# Swaps in a nanobody against a CdiI immunity protein

The target was the CdiI immunity protein domain-containing protein from Phyllobacterium.

Target sequence: MKIPPEFPELCVWFDPQILAVSPEVEDEFDFALKHVTPQQQQVIKHFILDVLENVHDSKELNRIWQGANSNTRFDSDDGIRMYLEEIVRRID

Starting nanobody, numbered sequentially along its chain: ELQLVESGGGLVQAGGSLTVSCAASGFTSGKYLDHWSRQAPGKERELVAWIIFNELISYADTVKGRFTISRDNAKNTLYLQMNSLKPEDTAMYYCARTELGKGSVVYWGQGTQVTVSG

In silico complex, binder last:
């Protein structure tokens, strides 16, 4: 599965260190999505839908996230899926 | 009343381990970023570990691989497991909670002292 460059361009914005110093942010998903264009969002949405349908191995899911955002990790494998699902929900 | 209460500090030998806890009470539902900070005598407070929505975690470089932040939602308690402790980890450790979208509004605990002897 090839990871599009648009995915890391979004995922680097999911960073608690950045969010902690960004006082105007009300929602981390809206904040991150502001940094990619609607065209990039469509690429990201299609990629995430493919991941959610085809990647069942938690180790592979962690590798995908780590490749896109090496400064963060999730406490559980369910956390990664929850974030990916919410990103898709936020993209038209 | 909104409260954060730290506990579990103490004296530990270099190379040892210690877990500190932070019990939260009075908070309503919301989007919170929780973190641990520390302040050594004569130094500025530094942030060491962050967790948002009980899932996404980040660490300062000085503690990566040695410290683990976690949260037990049933107990409404934030934890910091500290391993491979060094004398330079000696500090007052504070938990804090920030509600996203509220600017710099931060709720702080009173702190718990961790002392690492060499």
């Amino acid at each position: 599965m090839k990871i599009p460059p648009e995915f890391p361009e979004l995922c680097v914005w999911f960073d608690p260190q950045i969010l902690a110093v960004s006082p105007e942010v009300e929602d981390e998903f809206d904040f991150a999505l502001k940094h990619v264009t609607p065209q990039q969002q469509q690429v990201i949405k299609h990629f995430i839908l493919d991941v959610l349908e085809n990647v069942h191995d938690s180790k592979e899911l962690n590798r995908i996230w780590q490749g896109a955002n090496s400064n963060t990790r999730f406490d559980s494998d369910d956390g990664i899926r929850m974030y990916l699902e919410e990103i898709v929900r936020r993209i038209d | 009343e909104l409260q954060l209460v730290e506990s579990g500090g103490g004296l530990v030998q270099a190379g040892g381990s210690l877990t500190v806890s932070c019990a939260a009470s009075g908070f309503t539902s919301g989007k919170y970023l929780d973190h641990w900070s520390r302040q050594a005598p004569g130094k500025e407070r530094e942030l060491v570990a962050w967790i948002i929505f009980n899932e996404l975690i980040s660490y300062a470089d000085t503690v990566k691989g040695r410290f683990t932040i976690s949260r037990d939602n049933a107990k409404n308690t934030l934890y910091l497991q500290m391993n491979s402790l060094k004398p330079e980890d000696t500090a007052m450790y504070y938990c804090a909670r920030t509600e996203l979208g509220k600017g710099s509004v931060v709720y702080w605990g009173q702190g718990t002292q961790v002392t690492v002897s060499g």

All structures and binding effects were computed rather than measured, and may be mistaken.

## Ile52Asn

So here was the deal with Ile52Asn: it was predicted to bind worse than the starting design, which served as the template. In the binder's CDR2 loop, Ile52 had only grazed the target's Pro16, Leu19, Glu28 and Tyr83. The polar asparagine left the candidate without a reliable pose, so its contacts could not explain the loss. The swap was dropped.

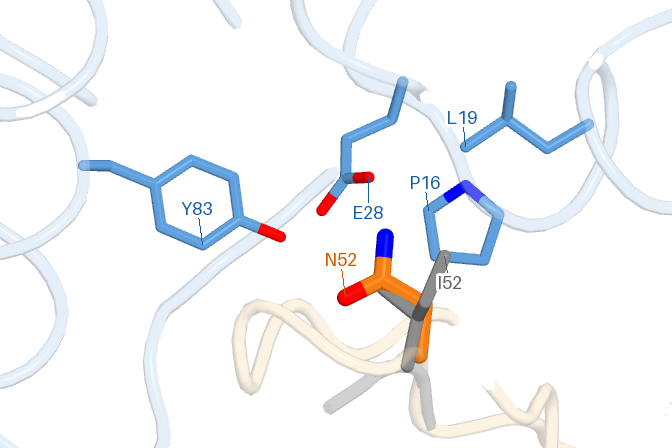
Ile52Asn laid onto the template's pose, with the old side chain in gray, the new one in orange, and target Pro16, Leu19, Glu28 and Tyr83 in blue. Throughout, dashed lines are the polar contacts of just the one model drawn; the text counts only contacts that most of the models share.

## Glu55Val

What happened to predicted binding with Glu55Val was that it went down. Glu55 in CDR2 had rested against target Phe74, Gly79 and Met82, hydrogen-bonded to Ser76, and paired its backbone with that of Asp75. The valine candidate could not be placed with confidence. A side chain that branches beside the backbone may have suited this spot poorly. The template stayed unchanged.

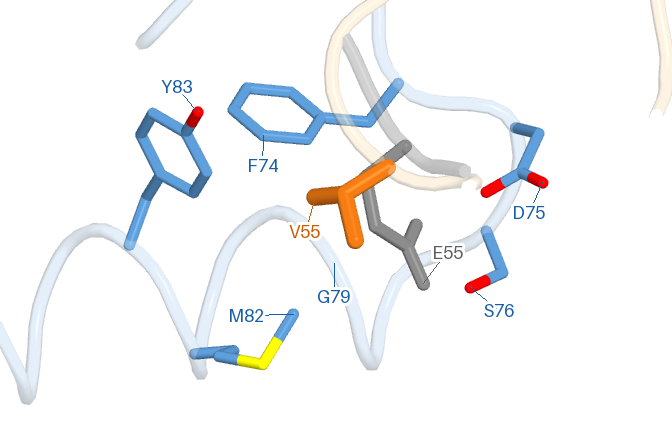
Glu55Val with target Phe74, Asp75, Ser76, Gly79, Met82 and Tyr83.

## Lys102Arg

The note on this candidate: Lys102Arg made no real difference to predicted binding. Neither lysine nor arginine at this CDR3 position kept a steady contact with the target, so exchanging one positive side chain for another probably had little to act on. The template kept its lysine.

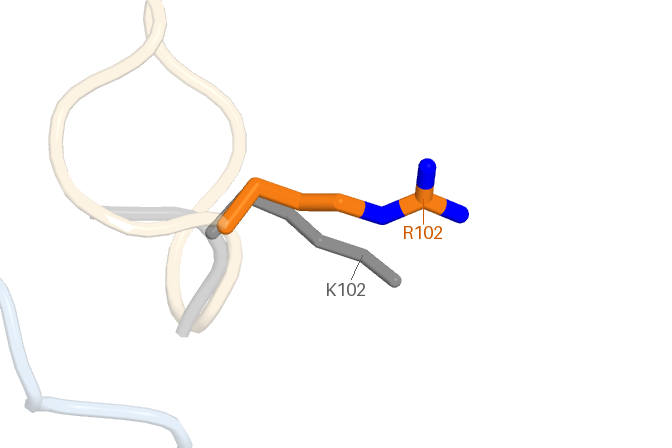
Lys102Arg, with no target residue close enough to be drawn.

## Ile52Asn+Glu55Gly

Carrying Ile52Asn+Glu55Gly, the binder was predicted to bind better than the template. Asn52 now hydrogen-bonded to target Glu28 and Tyr83. Gly55 gave up the glutamate's side-chain contacts but kept the backbone bond to target Asp75. Between them, binder Asn54 gained a hydrogen bond to target Glu28 and settled against Met82 and Tyr83.

Ile52Asn alone had fared worse, so glycine's flexibility may have let CDR2 bring both asparagines into position. Glu55Gly was not tried alone, however, and the credit belonged to the pair. This candidate became the template.

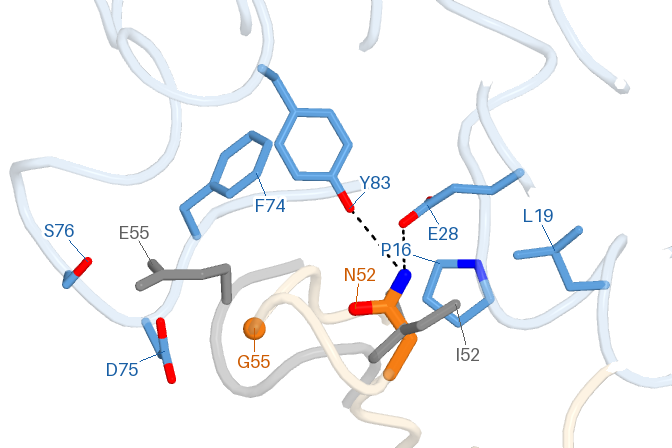
Ile52Asn+Glu55Gly with target residues including Glu28, Asp75 and Tyr83.

## Leu33Ile

Here was the deal with Leu33Ile: it was modelled to bind the target better. In CDR1, Leu33 had lain against target Pro16 and Ala20, whereas isoleucine met Leu19 and Ala20. Both side chains are hydrophobic and equal in size, so the gain probably came from a shape better matched to this helical patch. The swap joined the template, even though binder Lys31 lost its salt bridge to target Asp27.

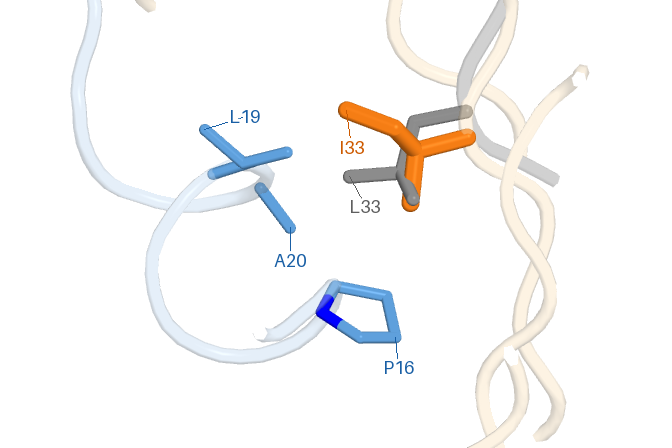
Leu33Ile with target Pro16, Leu19 and Ala20.

## Asn54Lys

With Asn54Lys, predicted binding stayed put. Asn54 in CDR2 had hydrogen-bonded to target Glu28 and Tyr83 while leaning on Met82 and Tyr83. Lysine kept only the packing, and binder Ser58 gained a hydrogen bond to target Asp15. Either the lost bonds were worth little or the new one offset them. The template retained asparagine.

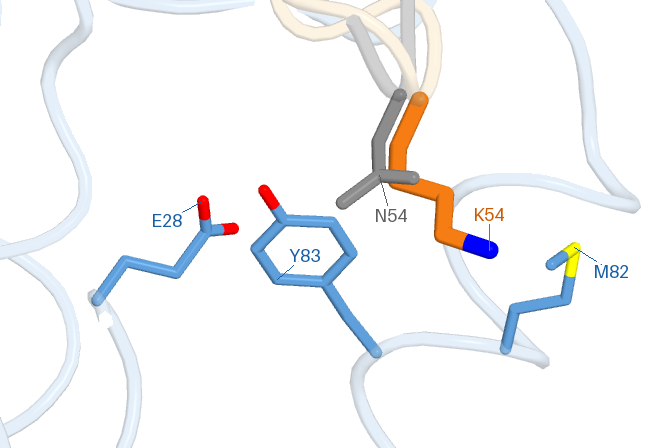
Asn54Lys with target Glu28, Met82 and Tyr83.

## Leu56Ile

The note on Leu56Ile: it made predicted binding far worse. Leu56 in CDR2 had nestled among target Phe14, Pro16, Trp65, Thr72 and Phe74, a largely aromatic pocket. With isoleucine, no trustworthy pose emerged. Moving the branch closer to the backbone may have spoiled the fit, which suggested that this pocket needed a particular shape as well as a hydrophobic group. Leucine stayed.

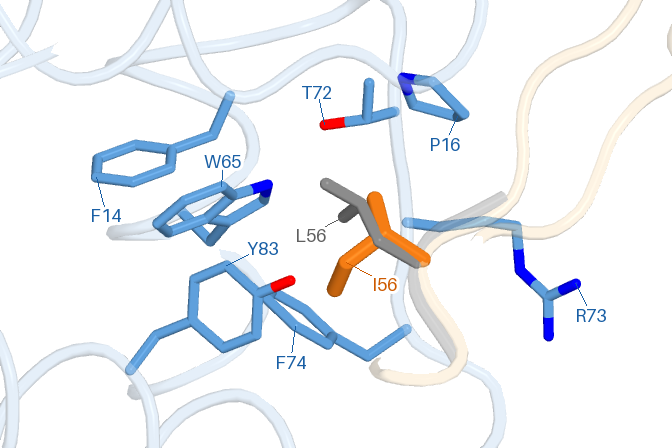
Leu56Ile laid onto the template's pose, with target residues including Phe14, Pro16, Trp65, Thr72 and Phe74.

## Ile57Val

Carrying Ile57Val, the binder was expected to bind worse than the template. Both residues at this CDR2 position made a backbone-to-backbone hydrogen bond with Arg73, in a target loop, and lay against that residue. Valine, one carbon smaller, no longer reached target Asp75. The reduced coverage may have cost more than binder Leu56 gained by newly touching target Arg73. The swap was set aside.

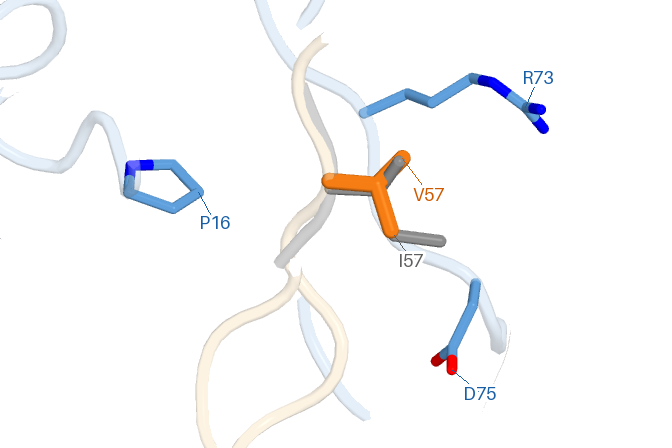
Ile57Val with target Pro16, Arg73 and Asp75.

## Thr98Met+Ser104Phe

So here was the deal with Thr98Met+Ser104Phe: it was predicted to bind far worse. In CDR3, Thr98 had just brushed target Ala20, and Ser104 had done the same with target Pro23. With both enlarged, the binder could not be placed reliably. Crowding was a plausible cause, but neither swap could be blamed individually, and neither was kept.

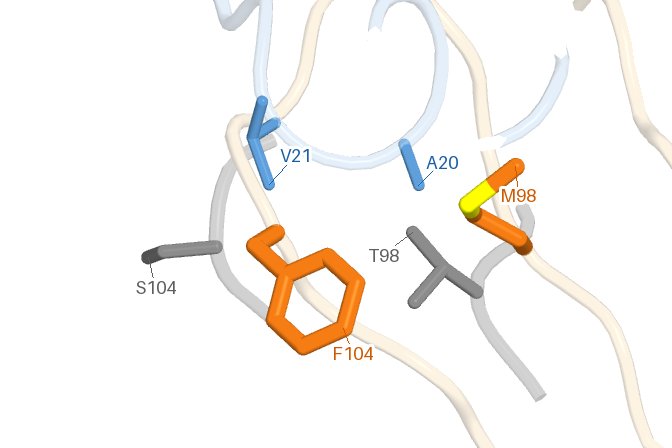
Thr98Met+Ser104Phe with target Ala20 and Val21.

## Trp50His

What happened to computed binding with Trp50His was that it fell. Like tryptophan, histidine at this CDR2 position sat against target Pro16 and Gln17. Nearby, however, binder Ser58 lost its packing against both and its hydrogen bond to Gln17. New contacts, from binder Asn52 to target Pro16 and binder Ser58 to target Asp15, apparently did not compensate. The larger ring may have covered the helix better and steadied its neighbour. Trp50 remained.

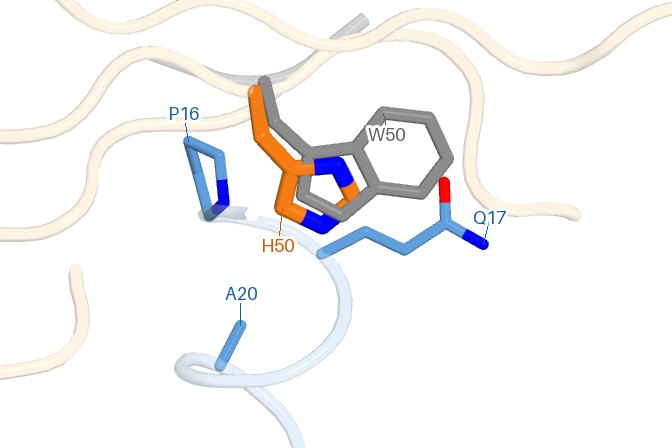
Trp50His with target Pro16, Gln17 and Ala20.

## Phe53Trp

The note on this candidate: Phe53Trp improved its predicted binding. Phe53 in CDR2 had rested against target Glu28. Tryptophan kept that contact and added a hydrogen bond, which its ring NH can donate and phenylalanine cannot. Binder Lys31 also gained a salt bridge to Glu28, while binder Asn54 lost its bond there, and binder Leu56 picked up target Arg73. Better pairing around the acidic Glu28 probably explained the gain, and this candidate became the template.

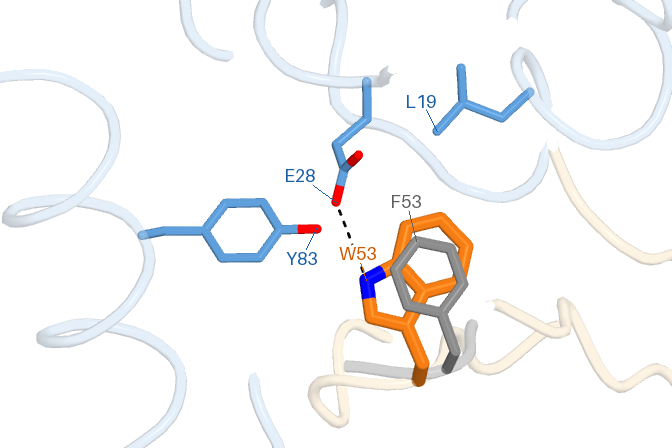
Phe53Trp with target Leu19, Glu28 and Tyr83.

## Ser58Tyr

Carrying Ser58Tyr, the binder was predicted to bind far worse than the template. Ser58 in CDR2 had hydrogen-bonded to target Asp15, Gln17 and Asn71 while tucked against Pro16 and Gln17. Tyrosine touched Pro16, Gln17 and Asn71 but kept only the bond to Gln17. The binder's framework Lys64 also lost its hydrogen bond to target Asn71, and binder Leu56 lost target Arg73. The ring seemed too bulky for this polar niche and was not adopted.

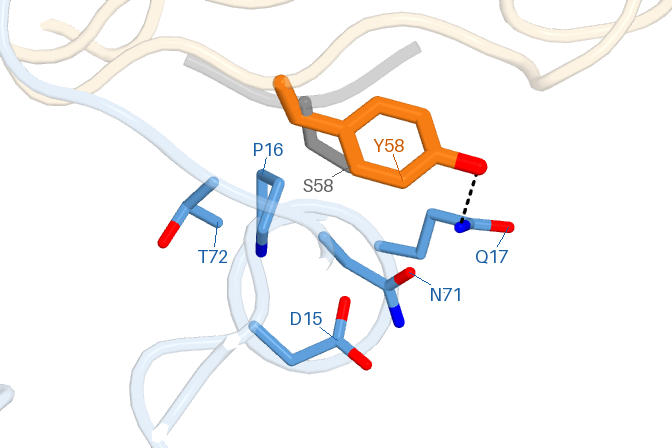
Ser58Tyr with target Asp15, Pro16, Gln17, Asn71 and Thr72.

## Ser58Leu

Here was the deal with Ser58Leu: it was modelled to bind far worse. Leucine's side chain could make none of serine's hydrogen bonds, and the binder took a different pose, with Leu58 against target Trp13, Ile18 and Phe31. Together with the tyrosine result, this suggested that the original pose relied on a small polar residue here. The template kept serine.

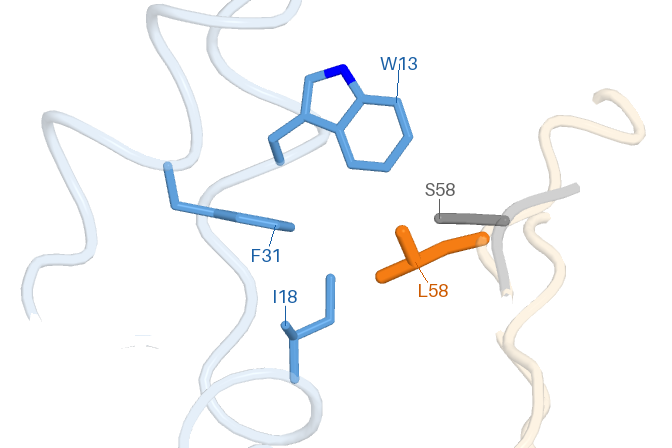
Ser58Leu with the old binder laid onto the new pose, beside target Trp13, Ile18 and Phe31.

## Asn54Thr

With Asn54Thr, predicted binding went down. In this template, Asn54 lay against target Met82 and Tyr83. Threonine reached only Tyr83, which binder Leu56 now touched too. Lysine had earlier kept both contacts at no evident cost, so reaching Met82 may have mattered more than the exact polar group. The swap was dropped.

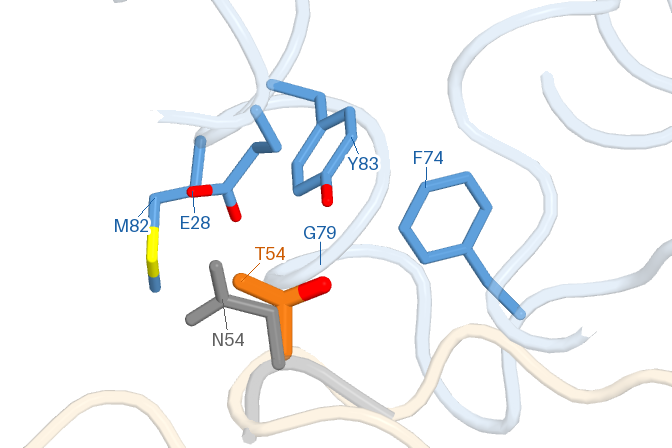
Asn54Thr with target residues including Glu28, Met82 and Tyr83.

## Ile33Gln

The note on Ile33Gln: it made computed binding far worse. Ile33 had sat against target Leu19 and Ala20, but glutamine only skimmed Leu19. Binder Asn52 gained a hydrogen bond to target Glu28, yet binder Lys31, Leu56 and Lys64 lost their links to target Glu28, Arg73 and Asn71, respectively. A polar amide was probably a poor partner for the hydrophobic patch, with effects that spread across the interface. Isoleucine stayed.

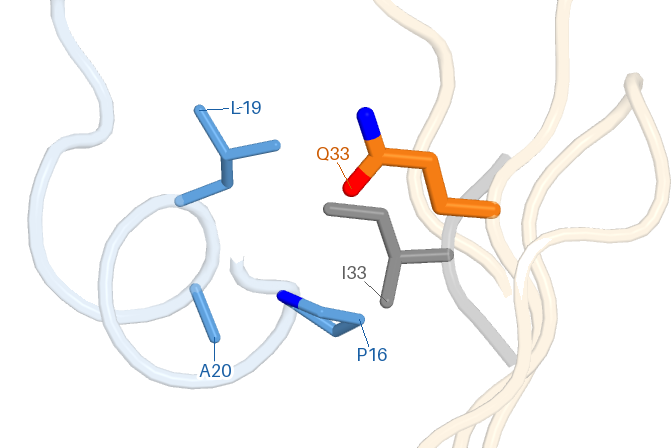
Ile33Gln with target Pro16, Leu19 and Ala20.

## Lys31Tyr

Carrying Lys31Tyr, the binder was expected to bind far worse than the template. Lys31 in CDR1 had formed a salt bridge with target Glu28, and the tyrosine candidate had no dependable pose. Losing a positive charge beside the target's acidic Asp27 and Glu28 was a likely cause, though the ring's bulk could also have contributed. The template was unchanged.

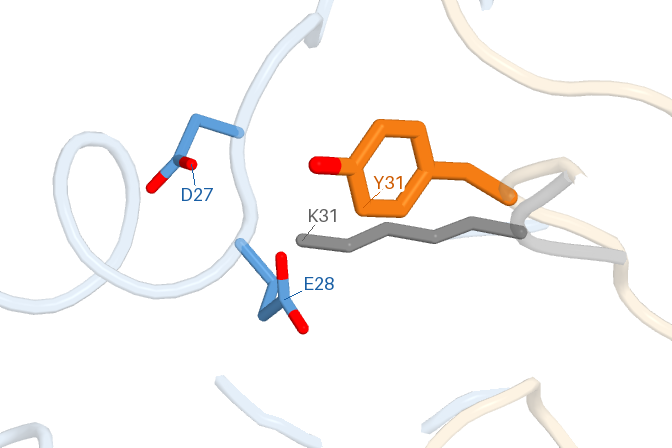
Lys31Tyr laid onto the template's pose, with target Asp27 and Glu28.

## Ile33Tyr

So here was the deal with Ile33Tyr: it was predicted to bind far worse. Tyrosine kept isoleucine's contacts with target Leu19 and Ala20, added Pro16, and hydrogen-bonded to Glu28. But Glu28 lost its salt bridge with binder Lys31 and its hydrogen bond with binder Trp53, and binder Leu56 lost target Arg73. The long side chain apparently gained its own contacts by displacing more useful ones, and the swap was not kept.

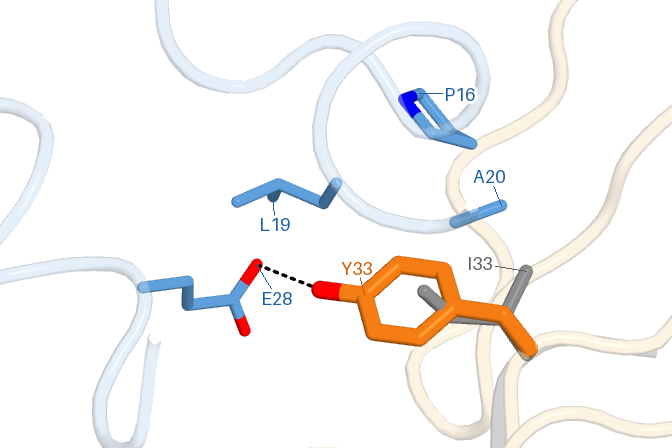
Ile33Tyr with target Pro16, Leu19, Ala20 and Glu28.

## Leu33Ile+Ile52Asn+Phe53Trp+Glu55Gly

The best design in the series carried Leu33Ile+Ile52Asn+Phe53Trp+Glu55Gly. It was predicted to bind far better than the start, and its interface was modelled with confidence.

Final sequence: ELQLVESGGGLVQAGGSLTVSCAASGFTSGKYIDHWSRQAPGKERELVAWINWNGLISYADTVKGRFTISRDNAKNTLYLQMNSLKPEDTAMYYCARTELGKGSVVYWGQGTQVTVSG

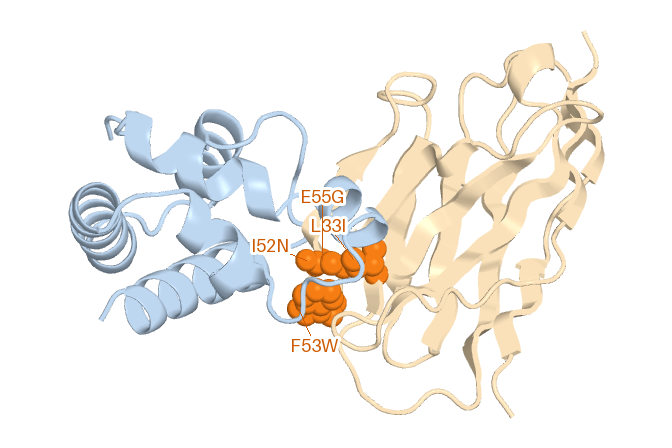
The whole final complex, with the target in pale blue, the binder in pale orange, and the side chains that differ from the start as orange spheres.

## What the predictions favored for this target

The predictions favored an interface carried mainly by CDR2. Binder Leu56 filled the target's aromatic pocket, Trp50 covered target Pro16 and Gln17, and the small Ser58 hydrogen-bonded to target Asp15, Gln17 and Asn71. Binder Gly55 and Ile57 paired their backbones with target Asp75 and Arg73. Binder Asn52, favored together with Gly55, bonded to target Tyr83, while position 54 did best with a side chain that reached both Met82 and Tyr83.

Around target Glu28, the preferred partners were a positive charge at binder position 31 and an aromatic hydrogen-bond donor at 53. Target Leu19 and Ala20 were best matched by a compact hydrophobic isoleucine at 33. Binder Leu100 and Gly101 also met the target loop at Val25, and binder Lys64 bonded to target Asn71, but those positions were not varied.

In the binder, the predictions disfavored bulky or hydrophobic residues at 58, polar or oversized ones at 33, tyrosine at 31, smaller ones at 50 and 57, and enlarging 98 and 104 together. They also disfavored every swap tried at 54, 55 and 56 that put a branch next to the backbone, even one as mild as leucine to isoleucine.